Mutations in a minibinder against bacterial superoxide dismutase

The target was a bacterial protein annotated as a superoxide dismutase, possibly a single domain of it. The site lay mostly along one helix, with a neighbouring strand and loops at its margins.

Target sequence: MKILAIDKVRDKATPERIRELFLKEISQCVRLYLADVVREMYFRQDRSGTVLVLEAPSVDDARAMLRELPLVREKQVEFDLIPLGPYVPLGLLLQDEEETPAQATVSAN

Starting binder, 78 residues: SPKERRDALYREMAPLIDREVARVLGGVQEAIEAVLDRMAAEGRTPALKQRLYELIVEISGKLTRLIASLQRERARRQ

Backbone model:
């Protein structure tokens, strides 16, 4: 299944430790990419952060694979995992009223 | 099995991956360290923030090309 992974920096993270692990983190991401676990890798342009598209049997398997990343192992970052399926036309008709509409307040220009 | 051969090839390529990442991105990391050192000494000025952003974008370009190169090397070894 496809899984979207969005990082966030943990409270105890330090810039110094993230800097020290930087190349090792990239190397492990490349290893996972060549192993077909990581299918796409992005660096966010709206804030500093990594977004990964994963291929894994389950969210739990994806979480275990991401624990091999140095920044995750050393509790500098964590990932929010969002399981994805095929596009479902009119899928909004399936949701209950639990979602808050995130109306992007983009100023009309 | 095809999966087992792929996993074995990945293990063989691990030292190459590590070396190439360090070679391709080591200079950009050093430039980032220098900008961070200046920010600690001079403050996070707009010029230093812009320079840091440019270095991060440079990483994206270099990494994209490196991954493509490593994918070709993986294919050659299969």
């Amino acid at each position: 299944m496809k899984i979207l992974a969005i990082d966030k920096v943990r409270d105890k993270a330090t810039p110094e430790r993230i800097r020290e692990l930087f190349l090792k983190e990239i190397s492990q991401c490349v290893r996972l990419y060549l192993a077909d676990v990581v299918r796409e890798m992005y660096f966010r342009q709206d804030r500093s952060g990594t977004v990964l598209v994963l291929e894994a049997p389950s969210v739990d398997d994806a979480r275990a694979m991401l624990r091999e990343l140095p920044l995750v192992r050393e509790k500098q970052v964590e990932f929010d995992l969002i399981p994805l399926g095929p596009y479902v036309p009119l899928g909004l008709l399936l949701q209950d009223e639990e979602e808050t509409p995130a109306q992007a307040t983009v100023s009309a220009n | 099995s095809p999966k087992e051969r792929r996993d074995a090839l990945y293990r063989e390529m691990a030292p190459l991956i590590d070396r190439e990442v360090a070679r391709v991105l080591g200079g950009v990391q050093e430039a980032i360290e220098a900008v961070l050192d200046r920010m600690a000494a001079e403050g996070r000025t707009p010029a230093l923030k812009q320079r840091l952003y440019e270095l991060i974008v440079e990483i994206s370009g270099k990494l994209t090309r490196l991954i493509a190169s490593l994918q070709r090397e993986r294919a050659r070894r299969q």

The target helix presented a hydrophobic stripe of F22, L23, I26, V30, Y33 and L34, with R19 at one end, S27 and R31 along the flank, and A35 and D36 at the other end. F43 and Q45 lay nearby. The binder set two helices against this surface. All structures and binding outcomes here came from computation, and none was measured. Each design was made from the best one so far, the parent sequence, and compared with it.

R6K, near the start of the binder's first helix, left computed binding essentially unchanged. Lysine made the same salt bridge to target D36 as arginine, suggesting that either positive side chain could serve. An added contact between binder I67 and target V30 brought no evident benefit, and R6 stayed.

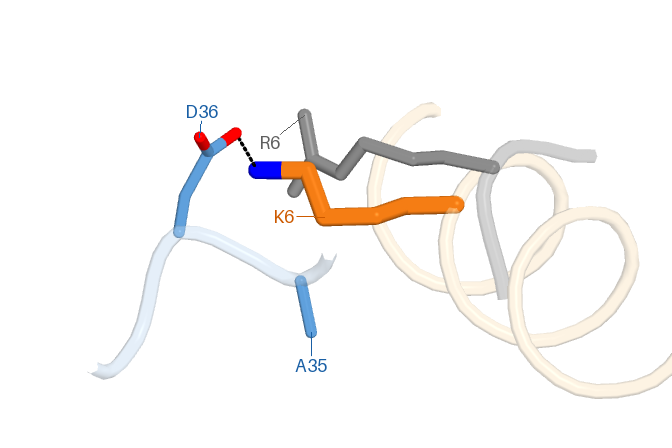
R6K beside target A35 and D36, with the old side chain in gray, the new one in orange and target residues in blue. Throughout, dashed lines are the polar contacts of just the one model drawn; the discussion ignores those that don't recur across predictions.

Y10I, one turn along, was predicted to stabilize the complex. Tyrosine had rested against target R31 and A35, whereas isoleucine met R31 and L34. A compact aliphatic side chain probably suited the leucine at this end of the stripe better. This design became the parent sequence.

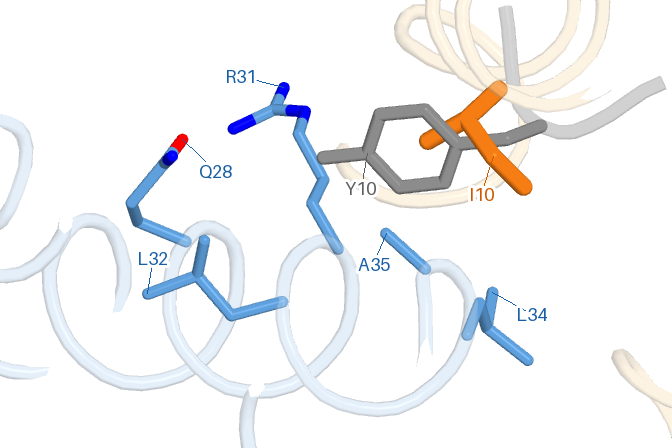
Y10I with target Q28, R31, L32, L34 and A35.

With V21L, in the middle of the first helix, computed binding went down. Valine touched target L23, I26 and S27, and leucine kept only the last two. The longer side chain apparently fitted less well where the helices ran close together, so valine was retained.

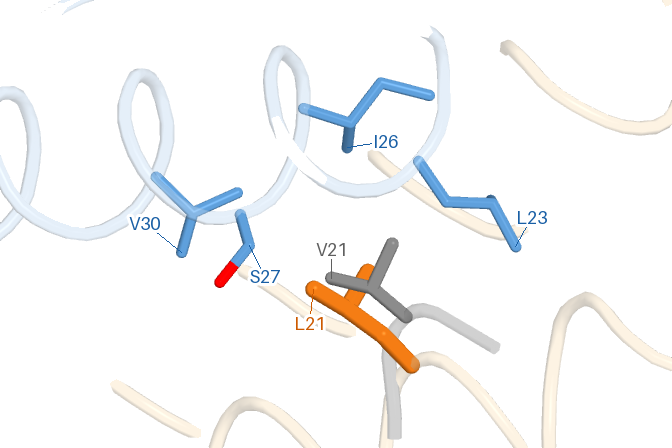
V21L facing target L23, I26, S27 and V30.

D18S, also in the first helix, was predicted to impair binding severely. Aspartate had made a hydrogen bond to target S27 and a salt bridge to R31. Serine, shorter and uncharged, could not supply that ion pair, although the variant could not be placed reliably enough to show what remained. It was discarded.

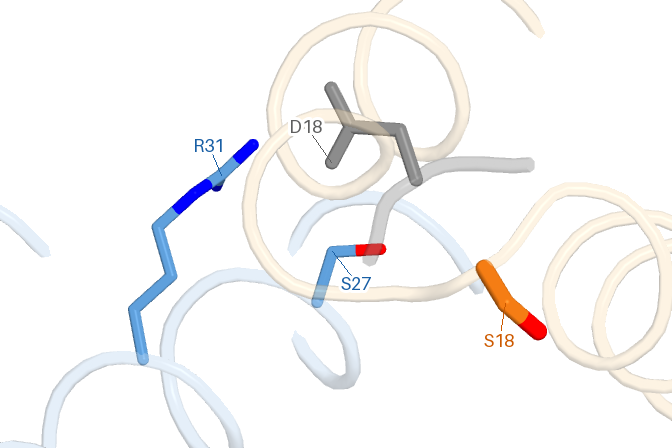
D18S laid onto the parent's pose, near target S27 and R31.

D18A likewise sent computed binding sharply down and was dropped. No dependable binding arrangement emerged. A methyl group offered nothing to the hydroxyl of target S27 or the charge of R31, so both substitutions pointed to a role for the carboxylate.

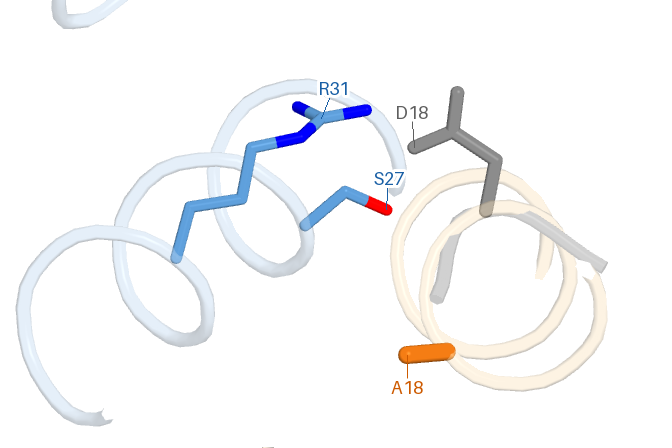
D18A superimposed on the parent's pose, with target S27 and R31.

L25R, further along the first helix, was predicted to destabilize the complex greatly. Leucine had covered target I26, within the hydrophobic stripe, and the arginine variant had no well-defined position on the target. The cost of burying a charge there was a likely cause. L25 stayed.

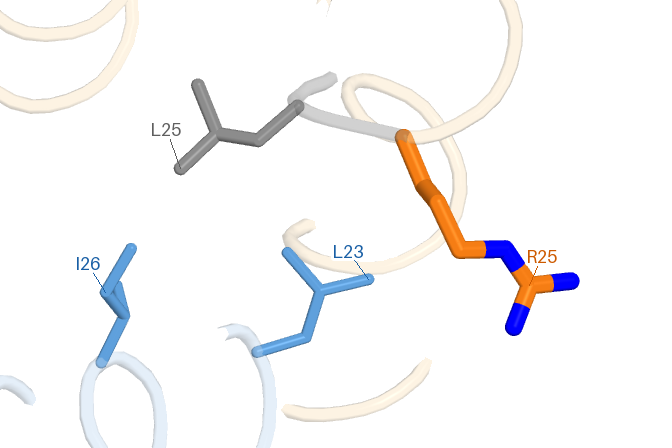
L25R laid onto the parent's pose, opposite target L23 and I26.

I17L, which only moved a side-chain branch in the first helix, lowered computed binding. Isoleucine lay across target V30, R31 and L34, while leucine exchanged L34 for S27. Binder R6 also lost a hydrogen bond to the backbone of target A35. The shift seemed to loosen that end of the interface, and it was not kept.

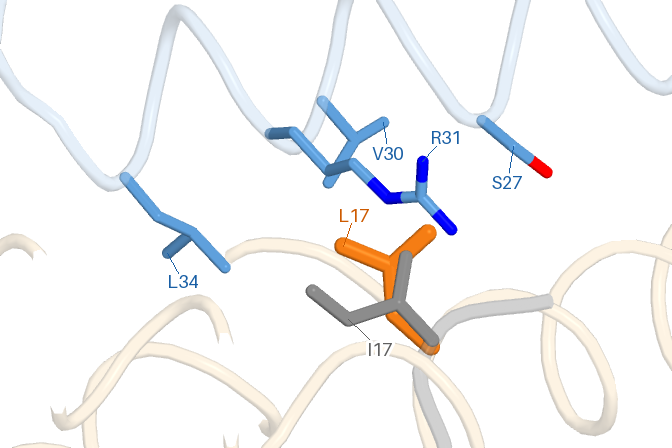
I17L among target S27, V30, R31 and L34.

Q29Y + I67W put an aromatic ring on each helix and was predicted to impair binding heavily. Binder Q29 had hydrogen-bonded to the backbone of target R19 while leaning on F22 and L23, and binder I67 had sat against target V30 and Y33. The variant yielded no trustworthy placement and was set aside. Either ring might have crowded the interface, but their effects could not be separated.

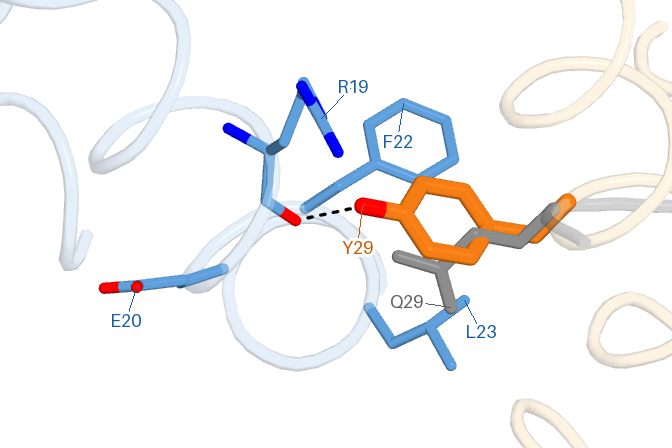
Q29Y with target R19, E20, F22 and L23.

D7N + I56Q, again one mutation per helix, raised computed binding. Binder D7 had lacked a consistent partner, and asparagine only grazed target A35. Binder I56 had just brushed target F43, whereas glutamine formed a hydrogen bond to Q45. Binder Y53 also came against Q45, while contacts from binder L36 to target R19 and from binder I59 to target F22 fell away. The new hydrogen bond was a plausible explanation, but neither mutation was tested alone. Both entered the parent sequence.

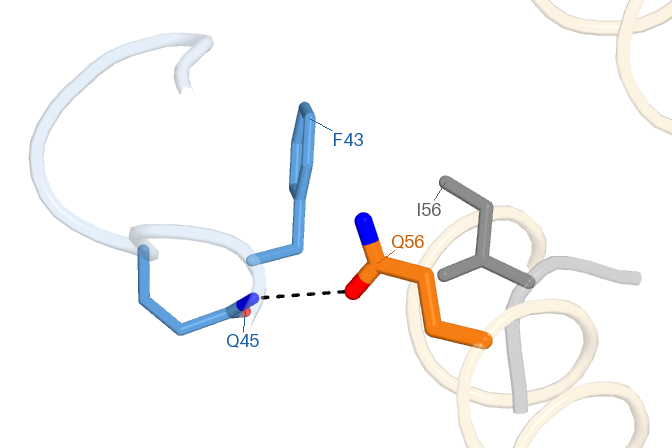
I56Q beside target F43 and Q45.

For I10A + I67Y, the prediction was a strongly destabilized complex, and the pair was rejected. Binder I10 had by now spanned target R31, L34 and A35, with binder I67 against target V30 and Y33. Alanine may have left a gap, or tyrosine may have been too bulky, but the variant's orientation was too uncertain to tell.

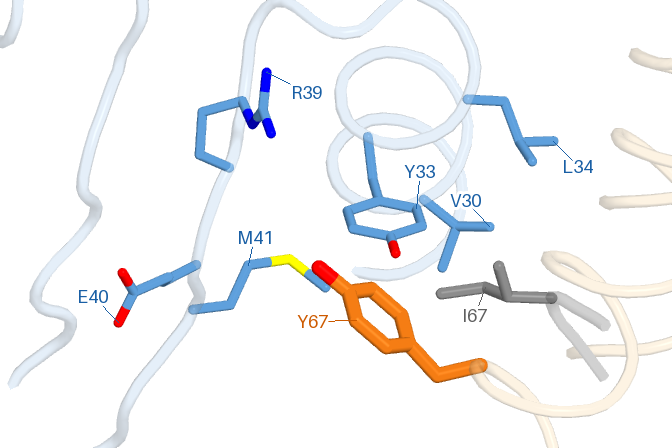
I67Y near target V30, Y33, L34 and M41.

Q29V, on its own, made computed binding fall steeply, so glutamine stayed. Valine could not reproduce the side-chain hydrogen bond to the backbone of target R19, and no reliable complex was obtained. In this parent sequence, that bond may have been an important tether for the far end of the first helix.

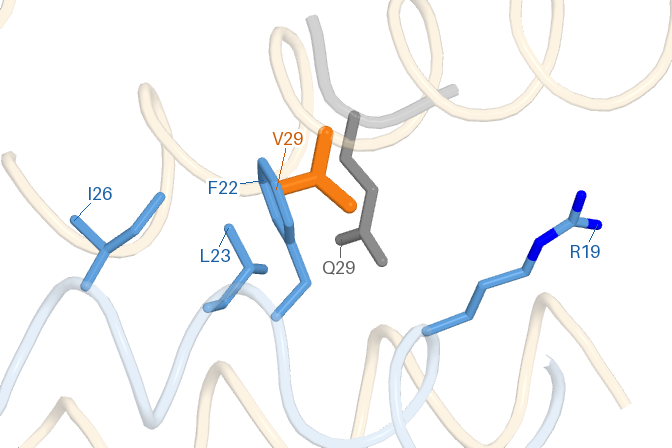
Q29V laid onto the parent's pose, with target R19, F22, L23 and I26.

R6H made no appreciable difference to predicted binding. Arginine had touched target A35, hydrogen-bonded to its backbone and paired with D36. Histidine replaced these with a hydrogen bond to the backbone of target L34. The salt bridge thus looked dispensable when another polar contact was available. The parent sequence was unchanged.

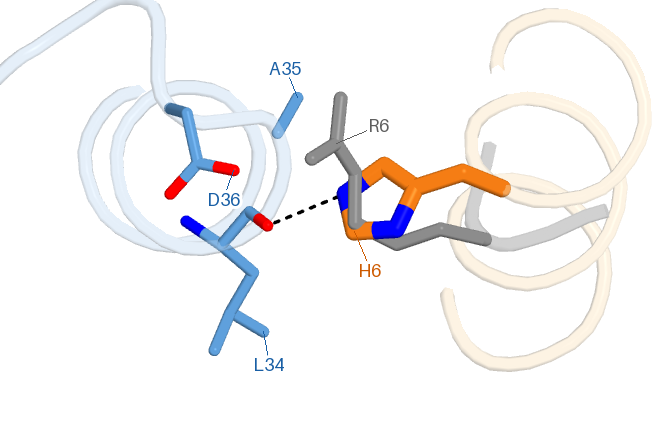
R6H next to target L34, A35 and D36.

D18H was predicted to destabilize the complex markedly and was not carried forward. Histidine could form hydrogen bonds, but it put a bulky ring with no negative charge where aspartate had engaged target S27 and R31. As with serine and alanine, the binder could not be positioned with confidence, suggesting that aspartate's size and chemistry both mattered.

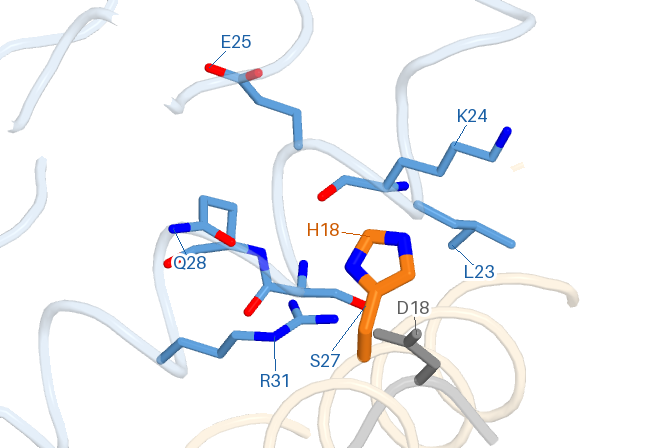
D18H superimposed on the parent's pose, with target residues including S27, Q28 and R31.

L36Q, late in the first helix, was predicted to improve binding. Leucine had only skimmed target R19, and glutamine hydrogen-bonded to it, presumably a better match for an arginine at the rim. Binder A14 gained contact with target R31, as did binder I59 with target F43. Binder D18 lost its salt bridge to R31, so that ion pair alone probably did not explain the preference for aspartate. This design became the parent sequence.

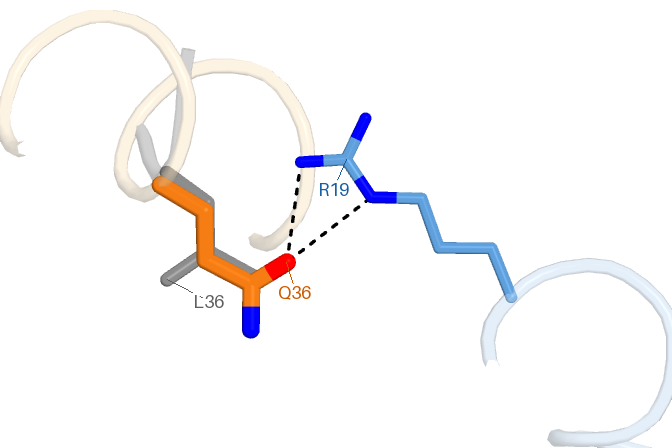
L36Q beside target R19.

With Q29F + L63Q, computed binding dropped a long way. Phenylalanine lay against target R19 and F22 but gave up the backbone hydrogen bond and the L23 contact. In the second helix, L63 had been seated on target I26, whereas glutamine scarcely reached I26 and M41. The new contacts of binder A14 and I59 disappeared, although the D18 salt bridge returned. Either the lost hydrogen bond or a polar group on the hydrophobic stripe could have contributed, and neither mutation was kept.

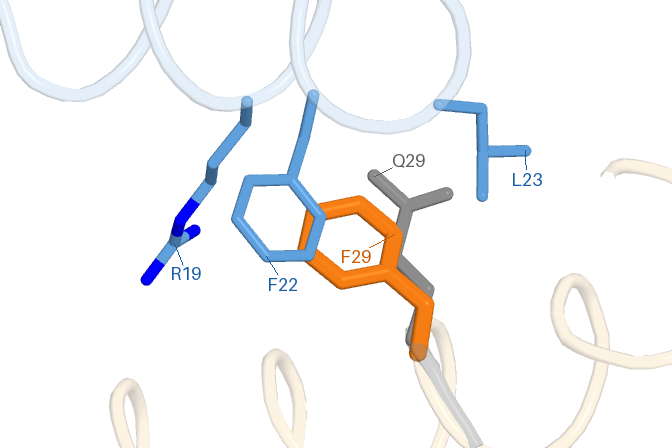
Q29F with target R19, F22 and L23.

I32M, in the first helix, was predicted to be about neutral. Isoleucine had no persistent contact with the target, while methionine reached target F22. The contacts did not explain why this brought no gain, and I32 remained.

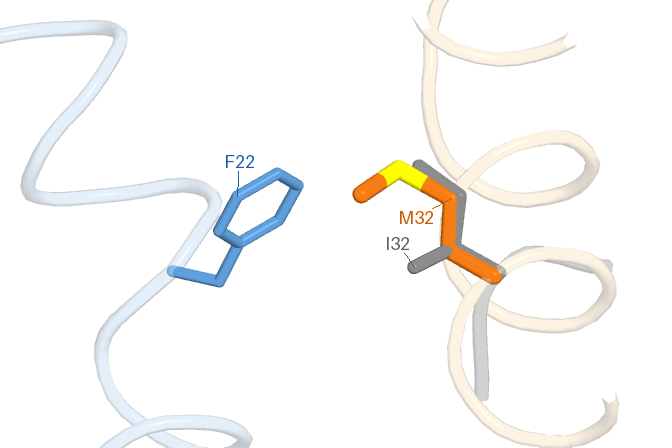
I32M near target F22.

L25W + I59S was predicted to impair binding. Tryptophan still touched target I26, as leucine had, but serine in the second helix lost isoleucine's contacts with target F22 and F43. Binder L63 came off target I26 and binder A14 off target R31, while the D18 salt bridge re-formed. Uncovering the phenylalanines or accommodating the large ring could each have been costly. The pair was dropped.

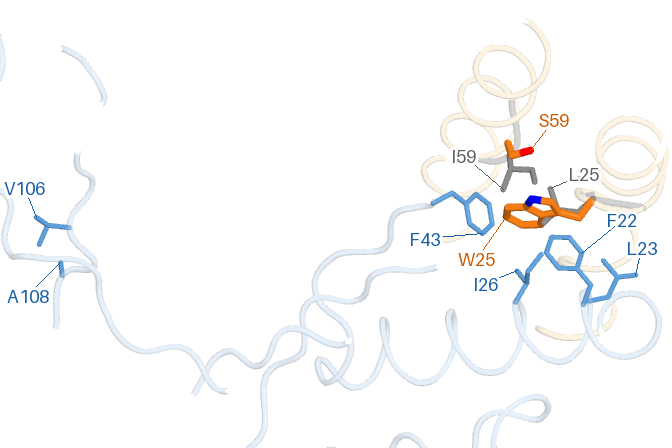
L25W + I59S with target residues including F22, L23, I26 and F43.

Q29V, now made in the parent sequence carrying Q36, left computed binding about level and was not adopted. Valine kept the contacts with target F22 and L23 without the hydrogen bond to R19, and binder L63 lost touch with target I26. The same mutation had been very damaging earlier, and the two parents differed only by L36Q. Binder Q36 probably provided an alternative hold on R19.

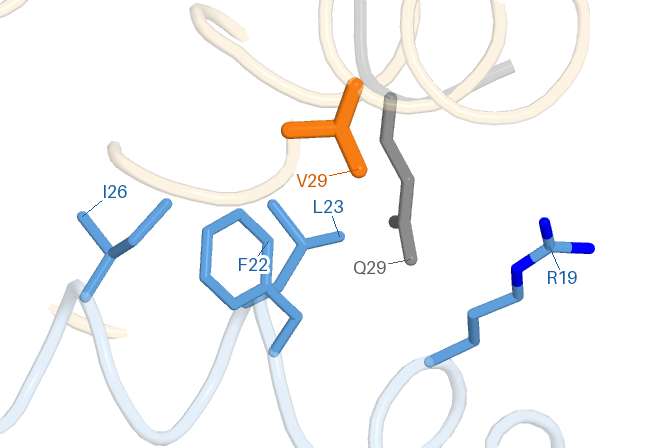
Q29V facing target R19, F22, L23 and I26.

The best design overall carried D7N + Y10I + L36Q + I56Q. It was predicted to bind far better than the start, with a confidently modelled interface.

Final sequence: SPKERRNALIREMAPLIDREVARVLGGVQEAIEAVQDRMAAEGRTPALKQRLYELQVEISGKLTRLIASLQRERARRQ

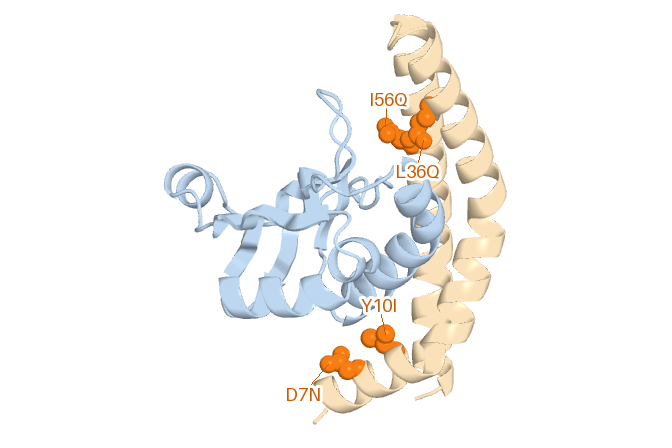
The final complex, with the target in pale blue, the binder in pale orange and the side chains of D7N + Y10I + L36Q + I56Q as orange spheres.

Taken together, the predictions favored closely fitted aliphatic side chains along the target's hydrophobic stripe. Binder I10, I17, V21 and L25 covered the stretch from target L23 to A35. From the second helix, I59 met target F22 and F43, while binder L63, I67 and L70 met target I26, Y33 and L34 respectively. Shape counted, since isoleucine was preferred to tyrosine at binder position 10, and leucine was a poorer choice at both 17 and 21.

Around that core, the predictions favored polar partners: aspartate at binder position 18 for target S27 and nearby R31, and glutamines at 29 and 36 for target R19, which binder D37 also engaged through a salt bridge. Glutamine at 56, facing target Q45, was favored in combination with binder N7. Position 6 accepted arginine, lysine or histidine, and position 32 isoleucine or methionine. The changes to avoid were replacing D18, putting arginine at 25, and removing the hydrogen bond at 29 without Q36 in place. On the weaker evidence of paired mutations, the predictions also disfavored aromatic rings at 25, 29 or 67, alanine at 10, and polar side chains at 59 or 63.